Designing an antibody against a Lentihominibacter monooxygenase

The antibody in this example covers a patch of two helices, the edge of a sheet and the loops that join them. The patch is rich in acidic and polar groups, with a few hydrophobic side chains among them. It belongs to an antibiotic biosynthesis monooxygenase from Lentihominibacter, and the sequence used may represent just one domain. All structures and binding effects described here are computed predictions, not experimental measurements.

Target sequence: MTALTMLVTYKAKPGMRQTYVQQLRSSGILKKIREENGCLSYDFYFSEEDENTLLLVEQWQDADCQKIHLEQPHMKEAMAVKEQYIDQTSVVKASTL

Starting antibody Fv: VH: EVQLVESGGGLVQPGGSLRLSCAASGFTFSYDTIHWVRQAPGKGLEWVGWIKLPRGRTNYADSVKGRFTISADTSKNTAYLQMNSLRAEDTAVYYCARDRFPDSEEPSSALYFAYWGQGTLVTVSS VL: DIQMTQSPSSLSASVGDRVTITCRASQDIKNYVAWYQQKPGKAPKLLIYSADNLESGVPSRFSGSGSGTDFTLTISSLQPEDFATYYCQQVFYSPTTFGQGTKVEIK

In silico complex, binder last:
């Protein structure tokens, strides 16, 4: 029915959250993700209160599109970047009211 | 019933411009992707571009990038293809298409074009 | 861009024949393939999605198979209304791309 929304909270290594996002952008990974056939949006937000926390909001046309996303070769590259800069990851699926 | 209706095709000279419309009914634009696909006479299908709603992100085939622009007006439930700097090789029937709805009993993927308009012919000729 | 190469480009067959059309991707696309039927003057019609799922309302004589780079559309018993051109499409990579088409003619 509705698009799939994923809220991904990252705890970055001290001082690294902006570097993480910059690396995804400069390497072209972020562009490849946003150009995926099923990607509606893929946006980062920095926590106002915690300098090492950032939020990723992903929107996919459906769950199969998100599965296809995880299977993309550029996601192996994205995981390698994440391992360099991110200490903790938590994922929540969001529902609309 | 879901319907897509293209309009705006016609004869245009090389270097000219034309705007196509894709009017949707039977669903309201929300989190949707609307595609444009073209077919030159006697040839196969070529994807032209998409617009992803509601954010309005677009992507284009290399053959049209920089010359074509896709937009949408959600209040009119209509997507548009603005074609500029037209060339003879742009001559084709232009279809708009929509992915499968994910809300069926069957496996769903919103990437396969289940809904197509009837097409509108664009002829680029001197 | 991913090339989708169909074989054969055209074929002639009799009513009742088993018809097989193949599609080869230039890279691994998992199972993310669709098949379309197009009759002259009409828009394409989705037949098969995700390699082997039959779209609602499509006759059971149509089936799809394959994974990775090699995919097949089969018509188990060709009917007069199956005279058409068939296209495969990959949706795993952006941009989505189509095969060049296979024209099926009835003898």
């Amino acid at each position: 029915m509705t698009a799939l929304t994923m809220l991904v909270t990252y705890k970055a290594k001290p001082g690294m959250r902006q570097t993480y996002v910059q690396q995804l952008r400069s390497s072209g990974i972020l562009k490849k993700i946003r150009e995926e056939n099923g990607c509606l949006s893929y946006d980062f937000y920095f926590s106002e209160e915690d300098e090492n926390t950032l939020l990723l909001v992903e929107q996919w046309q459906d769950a199969d599109c998100q599965k296809i996303h995880l299977e993309q070769p550029h996601m192996k590259e994205a995981m390698a970047v994440k391992e360099q800069y991110i200490d903790q990851t938590s994922v929540v699926k969001a529902s609309t009211l | 019933e879901v319907q897509l209706v293209e309009s705006g095709g016609g004869l245009v000279q090389p270097g000219g411009s034309l705007r196509l419309s894709c009017a949707a009914s039977g669903f309201t634009f929300s989190y949707d992707t609307i595609h444009w696909v073209r077919q030159a006479p006697g040839k196969g299908l070529e994807w032209v571009g998409w617009i992803k709603l509601p954010r309005g992100r677009t992507n284009y085939a290399d053959s049209v990038k920089g010359r074509f622009t896709i937009s949408a007006d959600t209040s009119k439930n209509t997507a548009y293809l603005q074609m500029n700097s037209l060339r003879a090789e742009d001559t084709a029937v232009y279809y708009c298409a929509r992915d499968r709805f994910p809300d069926s009993e069957e496996p769903s993927s919103a990437l396969y074009f289940a809904y197509w308009g009837q097409g509108t012919l664009v002829t680029v000729s001197s | 861009d991913i090339q989708m190469t169909q074989s054969p480009s055209s074929l002639s067959a009799s009513v009742g024949d088993r018809v097989t059309i193949t599609c080869r991707a230039s890279q691994d696309i998992k199972n993310y393939v669709a098949w379309y039927q197009q009759k002259p003057g009409k828009a394409p019609k989705l037949l098969i999605y995700s390699a082997d799922n039959l779209e609602s309302g499509v006759p059971s004589r149509f089936s799809g198979s394959g994974s990775g780079t090699d995919f097949t559309l089969t018509i188990s018993s060709l009917q007069p209304e199956d005279f058409a051109t068939y296209y495969c499409q990959q949706v795993f990579y952006s941009p989505t791309t189509f095969g060049q088409g296979t024209k099926v003619e009835i003898k």

The prefixes H: and L: mark the antibody's heavy and light chains, and residues without a prefix belong to the target. Numbering runs sequentially along each chain and follows no antibody scheme. At the outset, CDR-H2 lies against Arg34 and Glu35 on one helix and the strand carrying Leu40 and Asp43. CDR-H3 meets the loop at Gln61 and Asp62, while the light chain reaches Ile68, Glu71 and Pro73 on the other helical segment. Each design is built on the current lead, initially the starting antibody, and compared with it.

The first design, H:Tyr31Gly/H:Arg57Trp, is predicted to be an improvement. In CDR-H2, H:Arg57 sits close to Arg34, placing two positive charges together. Tryptophan removes that repulsion and packs against both Arg34 and Ser41. In CDR-H1, glycine gives up the tyrosine's packing on Ala3 and Leu40. Meanwhile, H:Lys52 trades hydrogen bonds with Asn37 and Gln61 for bonds to the backbone of Arg34 and Glu36. Charge relief is a plausible source of the gain, though the two substitutions cannot be separated. Both are carried forward.

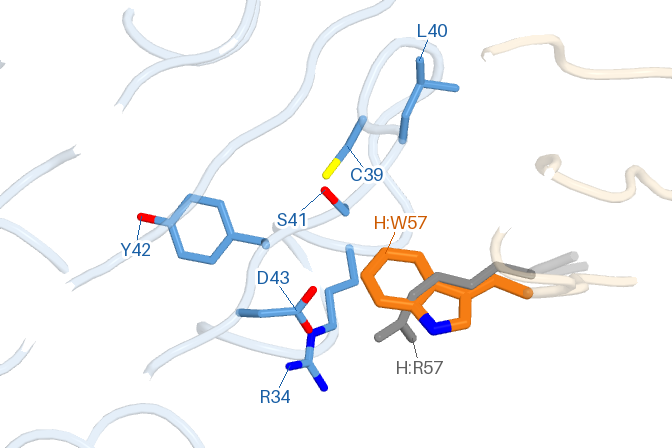
H:Arg57Trp beside Arg34 and the stretch from Cys39 to Asp43, with the old side chain gray, the new one orange and the target's residues blue. The close-ups each come from a single predicted structure, whose polar contacts are dashed; the text counts only contacts that most of the models share.

For H:Pro54Ile/L:Phe92Tyr, the predicted change in binding is an increase. The CDR-H2 proline makes no steady contact, whereas isoleucine reaches Leu40, pairing two aliphatic side chains. In CDR-L3, tyrosine keeps the phenylalanine's packing on Ile68 and its backbone hydrogen bond to Gln72, and its hydroxyl allows a hydrogen bond to Glu71. Either change could outweigh the contacts lost elsewhere, with Met1 and Gln61. This design becomes the current lead.

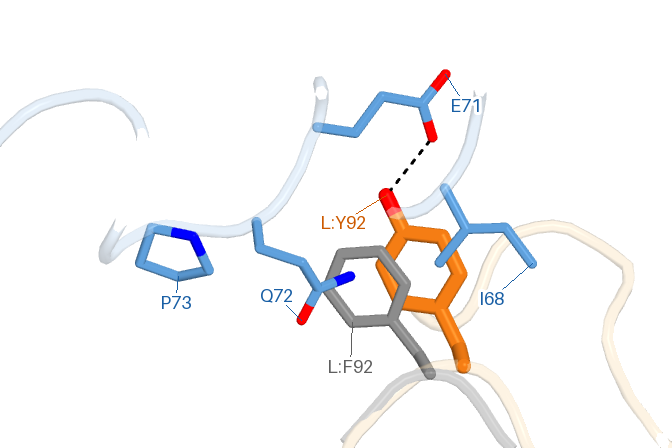
L:Phe92Tyr with Ile68, Glu71, Gln72 and Pro73.

H:Ile54Phe/H:Pro102Thr is predicted to bind more loosely than the current lead. Phenylalanine leaves Leu40 and rests on the polar Ser41 and Gln59, arguably poorer partners for a hydrophobic ring. In CDR-H3, threonine loses the proline's faint contact with Thr2 and Gln61 and may also make the loop more flexible. Neither substitution is kept.

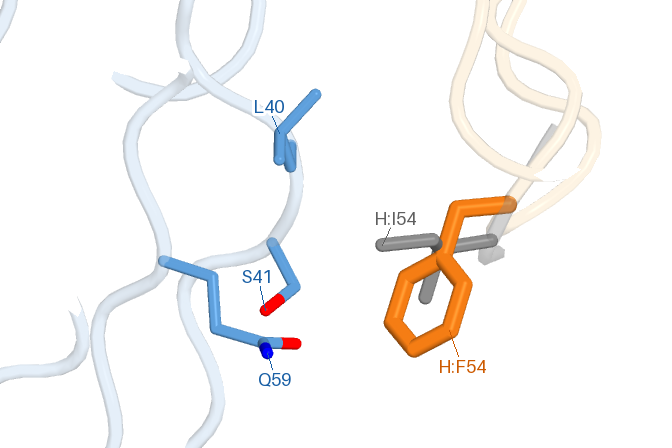
H:Ile54Phe with Leu40, Ser41 and Gln59.

H:Ile54Arg/L:Ser94Asn is also expected to weaken binding. Arginine still lies on Leu40 and adds a hydrogen bond to Gln59, and the CDR-L3 asparagine preserves the serine's bond to the Glu35 backbone. However, H:Arg55 loses its packing on Ser41 and Asp43, and H:Trp57 loses Tyr42, despite some new contacts around Asp64, Ile68 and Glu71. A long, charged residue at H:54 may unsettle its neighbours, although the asparagine could share the blame. The lead stands.

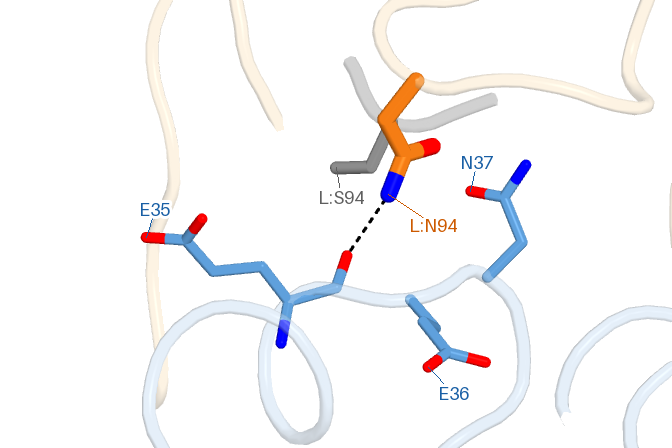
L:Ser94Asn with Glu35, Glu36 and Asn37.

Applied to the lead, H:Thr33Tyr/L:Tyr32Trp yields a far looser predicted binder. In the lead, H:Thr33 of CDR-H1 only grazes Leu40, and L:Tyr32 of CDR-L1 packs on Ile68. Both replacements are bulkier and may crowd the interface, but the complex cannot be modelled with confidence, so there are no new contacts to test that idea. The pair is discarded.

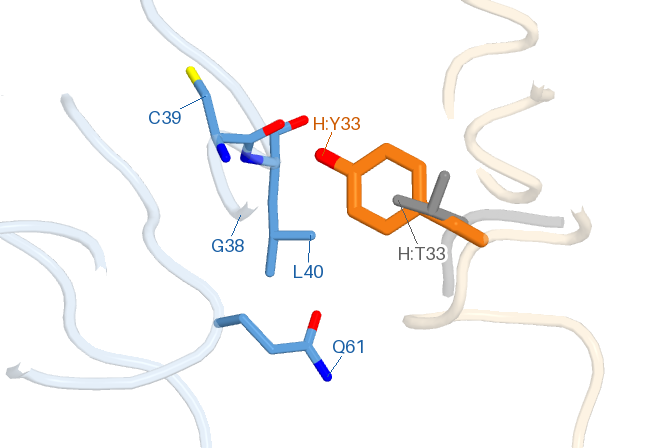
H:Thr33Tyr laid onto the earlier design's pose, with Gly38, Cys39, Leu40 and Gln61.

H:Lys52Thr/H:Arg98Met is likely a major setback, and no reliable binding arrangement emerges. In the lead, H:Lys52 of CDR-H2 packs on Cys39 and hydrogen-bonds to the backbone of Arg34, Glu36 and Cys39. A lysine's amino group suits such a cluster of carbonyl oxygens, and threonine is probably too short to reach them. H:Arg98 has no steady target contact, but it may support the base of CDR-H3. The lead is unchanged.

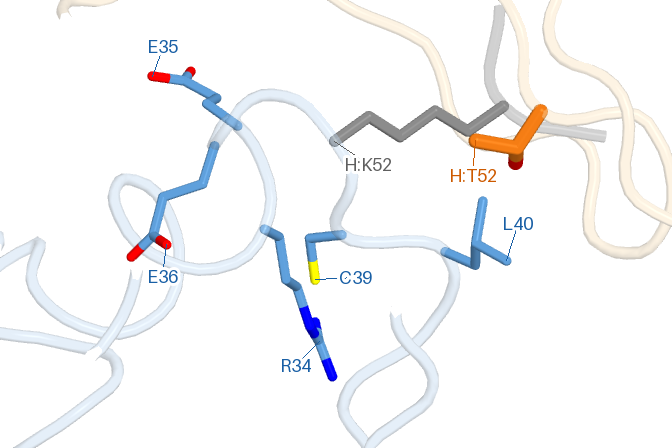
H:Lys52Thr laid onto the earlier design's pose, with Arg34, Glu35, Glu36, Cys39 and Leu40.

With H:Lys52Ile/H:Asn59Thr, predicted binding drops sharply, and again the antibody finds no convincing placement. Isoleucine has no side-chain hydrogen-bond donor, and the other substitution replaces a residue that packs on Glu35. Neither design isolates H:52, but two large losses with different partners suggest that the lysine is an anchor. It stays, as does H:Asn59.

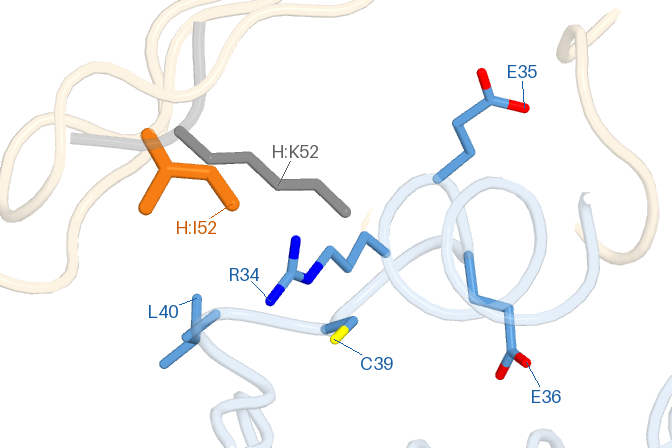
H:Lys52Ile laid onto the earlier design's pose, with Arg34, Glu35, Glu36, Cys39 and Leu40.

H:Ser108Arg/L:Tyr93Trp is probably indistinguishable from the current lead. In CDR-H3, arginine packs on Asp64 as serine does, without forming the salt bridge its charge would allow. In CDR-L3, tryptophan reproduces the tyrosine's packing on Gln72 and Pro73 and its backbone hydrogen bond to Asn37. The larger side chains appear to be accommodated without adding much, and neither is adopted.

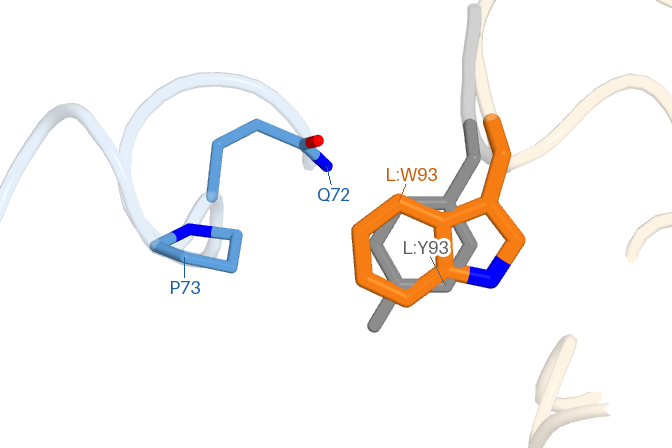
L:Tyr93Trp with Gln72 and Pro73.

H:Thr33Ile is predicted to strengthen binding. Where threonine only brushes Leu40, isoleucine packs against both Leu40 and Gln61. It keeps the branched shape while replacing the hydroxyl with a larger nonpolar group, which presumably fills a gap that may be too small for tyrosine. H:Arg55 loses some packing on Asp43 but keeps its salt bridge. Because this substitution is made alone, the gain can be assigned to it, and it joins the lead.

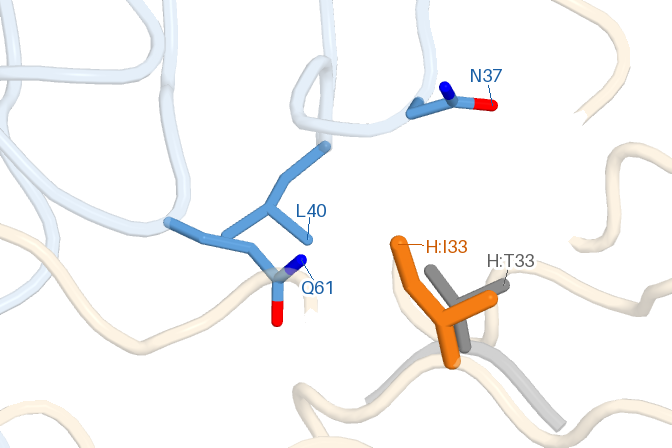
H:Thr33Ile with Asn37, Leu40 and Gln61.

Introducing H:Asn59Leu/L:Tyr93Asp gives a much weaker binder in the model. The antibody adopts a different pose, with H:59 moving from Glu35 to Lys32 and L:93 leaving Asn37, Gln72 and Pro73 for Arg25. Aspartate removes the ring that rests on Pro73 and would bring negative charge to an acidic surface, while leucine removes a polar neighbour of Glu35. Either could disfavor the original pose, and both are rejected.

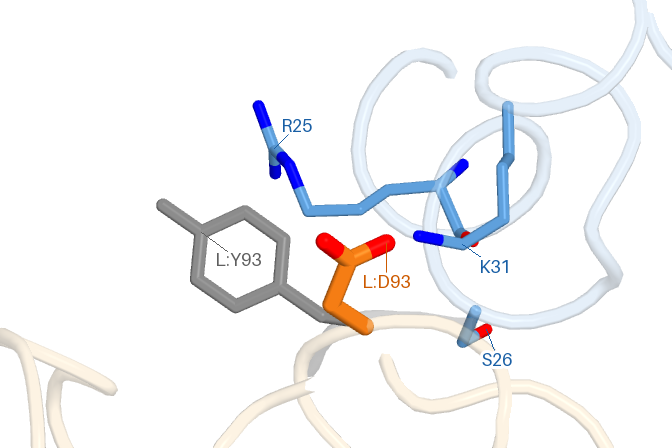
L:Tyr93Asp with Arg25, Ser26 and Lys31, the old binder laid onto the new pose.

H:Ser108Gly/L:Asp52Ser is likely a wash. The serine now makes only glancing contact with Asp62 and Asp64, and glycine forms a backbone hydrogen bond to Asp62. H:Ala110 loses its own bond to that residue, however, so the exchange may simply cancel out. L:52, in CDR-L2, has no steady target contact in either form. The lead is retained.

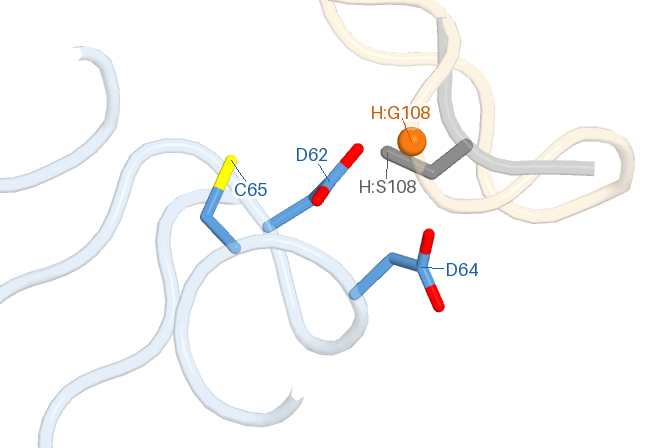
H:Ser108Gly with Asp62, Asp64 and Cys65.

For L:Tyr93Phe/L:Ser94Glu, the computed change in binding is a large decrease. Phenylalanine still packs on Gln72 and Pro73, but the backbone hydrogen bond to Asn37 disappears. Glutamate loses the serine's bond to the Glu35 backbone and instead lies against that acidic residue. Charge repulsion could loosen CDR-L3 and account for both lost bonds, although a role for the missing tyrosine hydroxyl cannot be excluded. Neither change is carried forward.

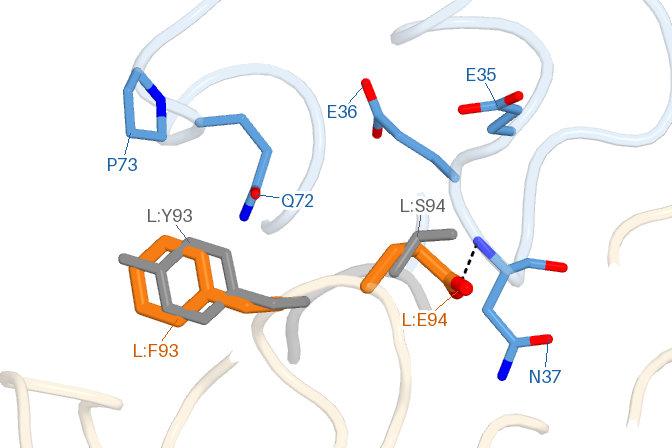
L:Tyr93Phe/L:Ser94Glu with Glu35, Glu36, Asn37, Gln72 and Pro73.

H:Phe101Leu/H:Ser108Gly is modelled as tighter than the current lead. Glycine again bonds through its backbone to Asp62, but this time H:Ser109 does so too, and H:Ala110 keeps its bond. Three consecutive CDR-H3 residues thus engage one aspartate. Leucine makes no steady target contact, giving up the phenylalanine's marginal one with Met1. Since the earlier glycine design shows no predicted gain, leucine may help indirectly by letting the loop settle differently. The pair enters the lead together.

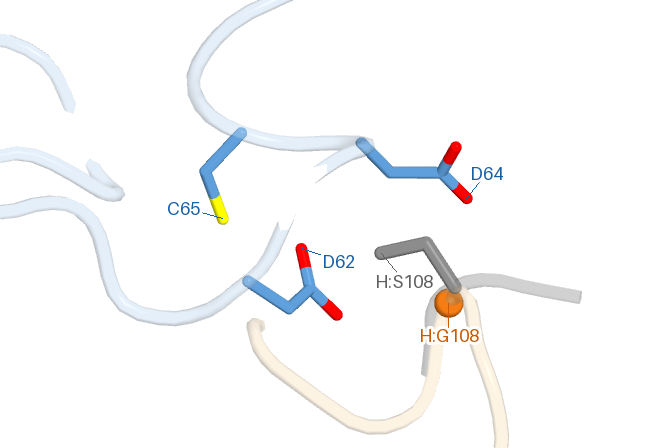
H:Ser108Gly with Asp62, Asp64 and Cys65.

H:Gly31Ser/H:Arg55Tyr is expected to weaken binding greatly. Serine, like glycine, scarcely meets Leu40. In CDR-H2, tyrosine keeps the contact with Ser41 and both packs on and hydrogen-bonds to Asp43, but a neutral ring cannot reproduce the arginine's salt bridge. That lost charge pair is the more evident explanation, though the serine is not tested separately. The lead stays as it is.

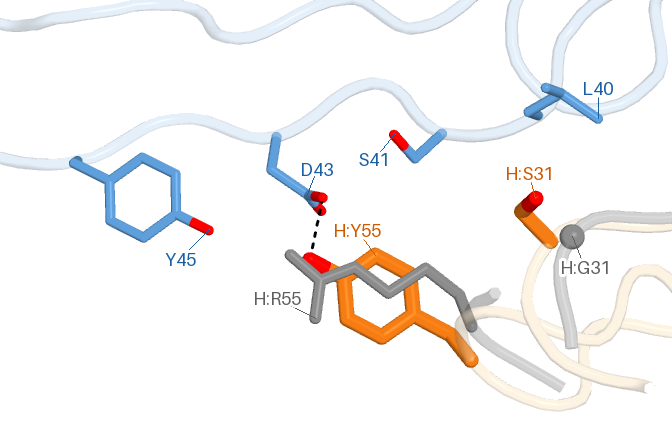
H:Gly31Ser/H:Arg55Tyr with Leu40, Ser41, Asp43 and Tyr45.

H:Glu105Tyr/H:Gly108Thr yields a looser predicted binder. In CDR-H3, H:105 remains at the fringe of Met1 with either side chain. Threonine loses the glycine's backbone hydrogen bond to Asp62 and only skims Met1, Asp62 and Asp64. Its branching may restrict the backbone shape that glycine permits, and a new backbone bond between H:Glu106 and Met1 apparently does not compensate. Both substitutions are dropped.

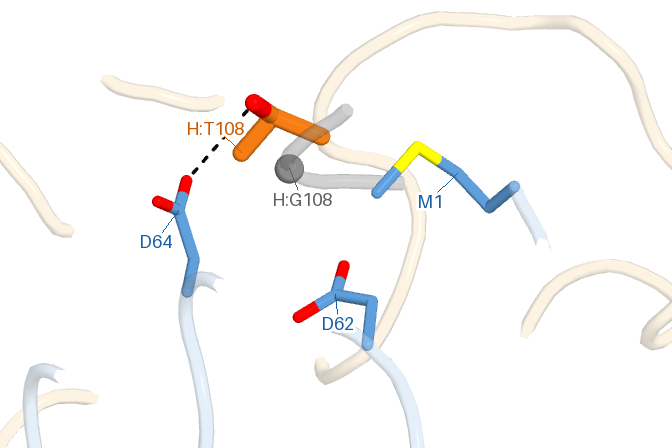
H:Gly108Thr with Met1, Asp62 and Asp64.

The best design overall therefore carries H:Tyr31Gly/H:Thr33Ile/H:Pro54Ile/H:Arg57Trp/H:Phe101Leu/H:Ser108Gly/L:Phe92Tyr. It is predicted to bind far better than the starting antibody, and its interface is modelled with confidence.

Final antibody Fv: VH: EVQLVESGGGLVQPGGSLRLSCAASGFTFSGDIIHWVRQAPGKGLEWVGWIKLIRGWTNYADSVKGRFTISADTSKNTAYLQMNSLRAEDTAVYYCARDRLPDSEEPGSALYFAYWGQGTLVTVSS VL: DIQMTQSPSSLSASVGDRVTITCRASQDIKNYVAWYQQKPGKAPKLLIYSADNLESGVPSRFSGSGSGTDFTLTISSLQPEDFATYYCQQVYYSPTTFGQGTKVEIK

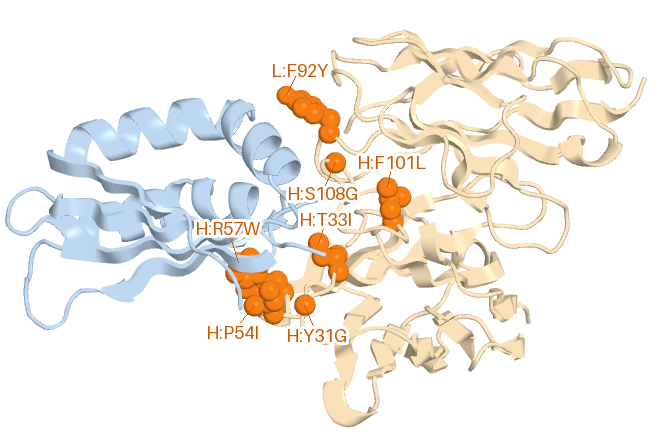
The whole final complex, with the target pale blue, the binder pale orange and the side chains that differ from the start shown as orange spheres.

Against this target, the predictions favor two positive anchors in CDR-H2: H:Lys52 among the backbone groups of Arg34, Glu36 and Cys39, and H:Arg55 paired with Asp43. They favor branched aliphatic residues around Leu40, with isoleucine at H:33 and H:54, and a neutral aromatic at H:57 against Arg34. In CDR-H3, they favor glycine at H:108, together with leucine at H:101, in a loop that presents its backbone to Asp62. On the light chain, they favor tyrosine at L:92 to span Ile68 and Glu71, tyrosine or tryptophan at L:93 over Pro73, and serine at L:94 beside the Glu35 backbone.

The predictions argue against replacing either anchor, placing bulky residues at H:33 or H:54, setting a positive charge at H:57, or adding acidic side chains to CDR-L3. Only H:Thr33Ile is tested alone, so the other preferences are inferences from paired substitutions and their modelled contacts.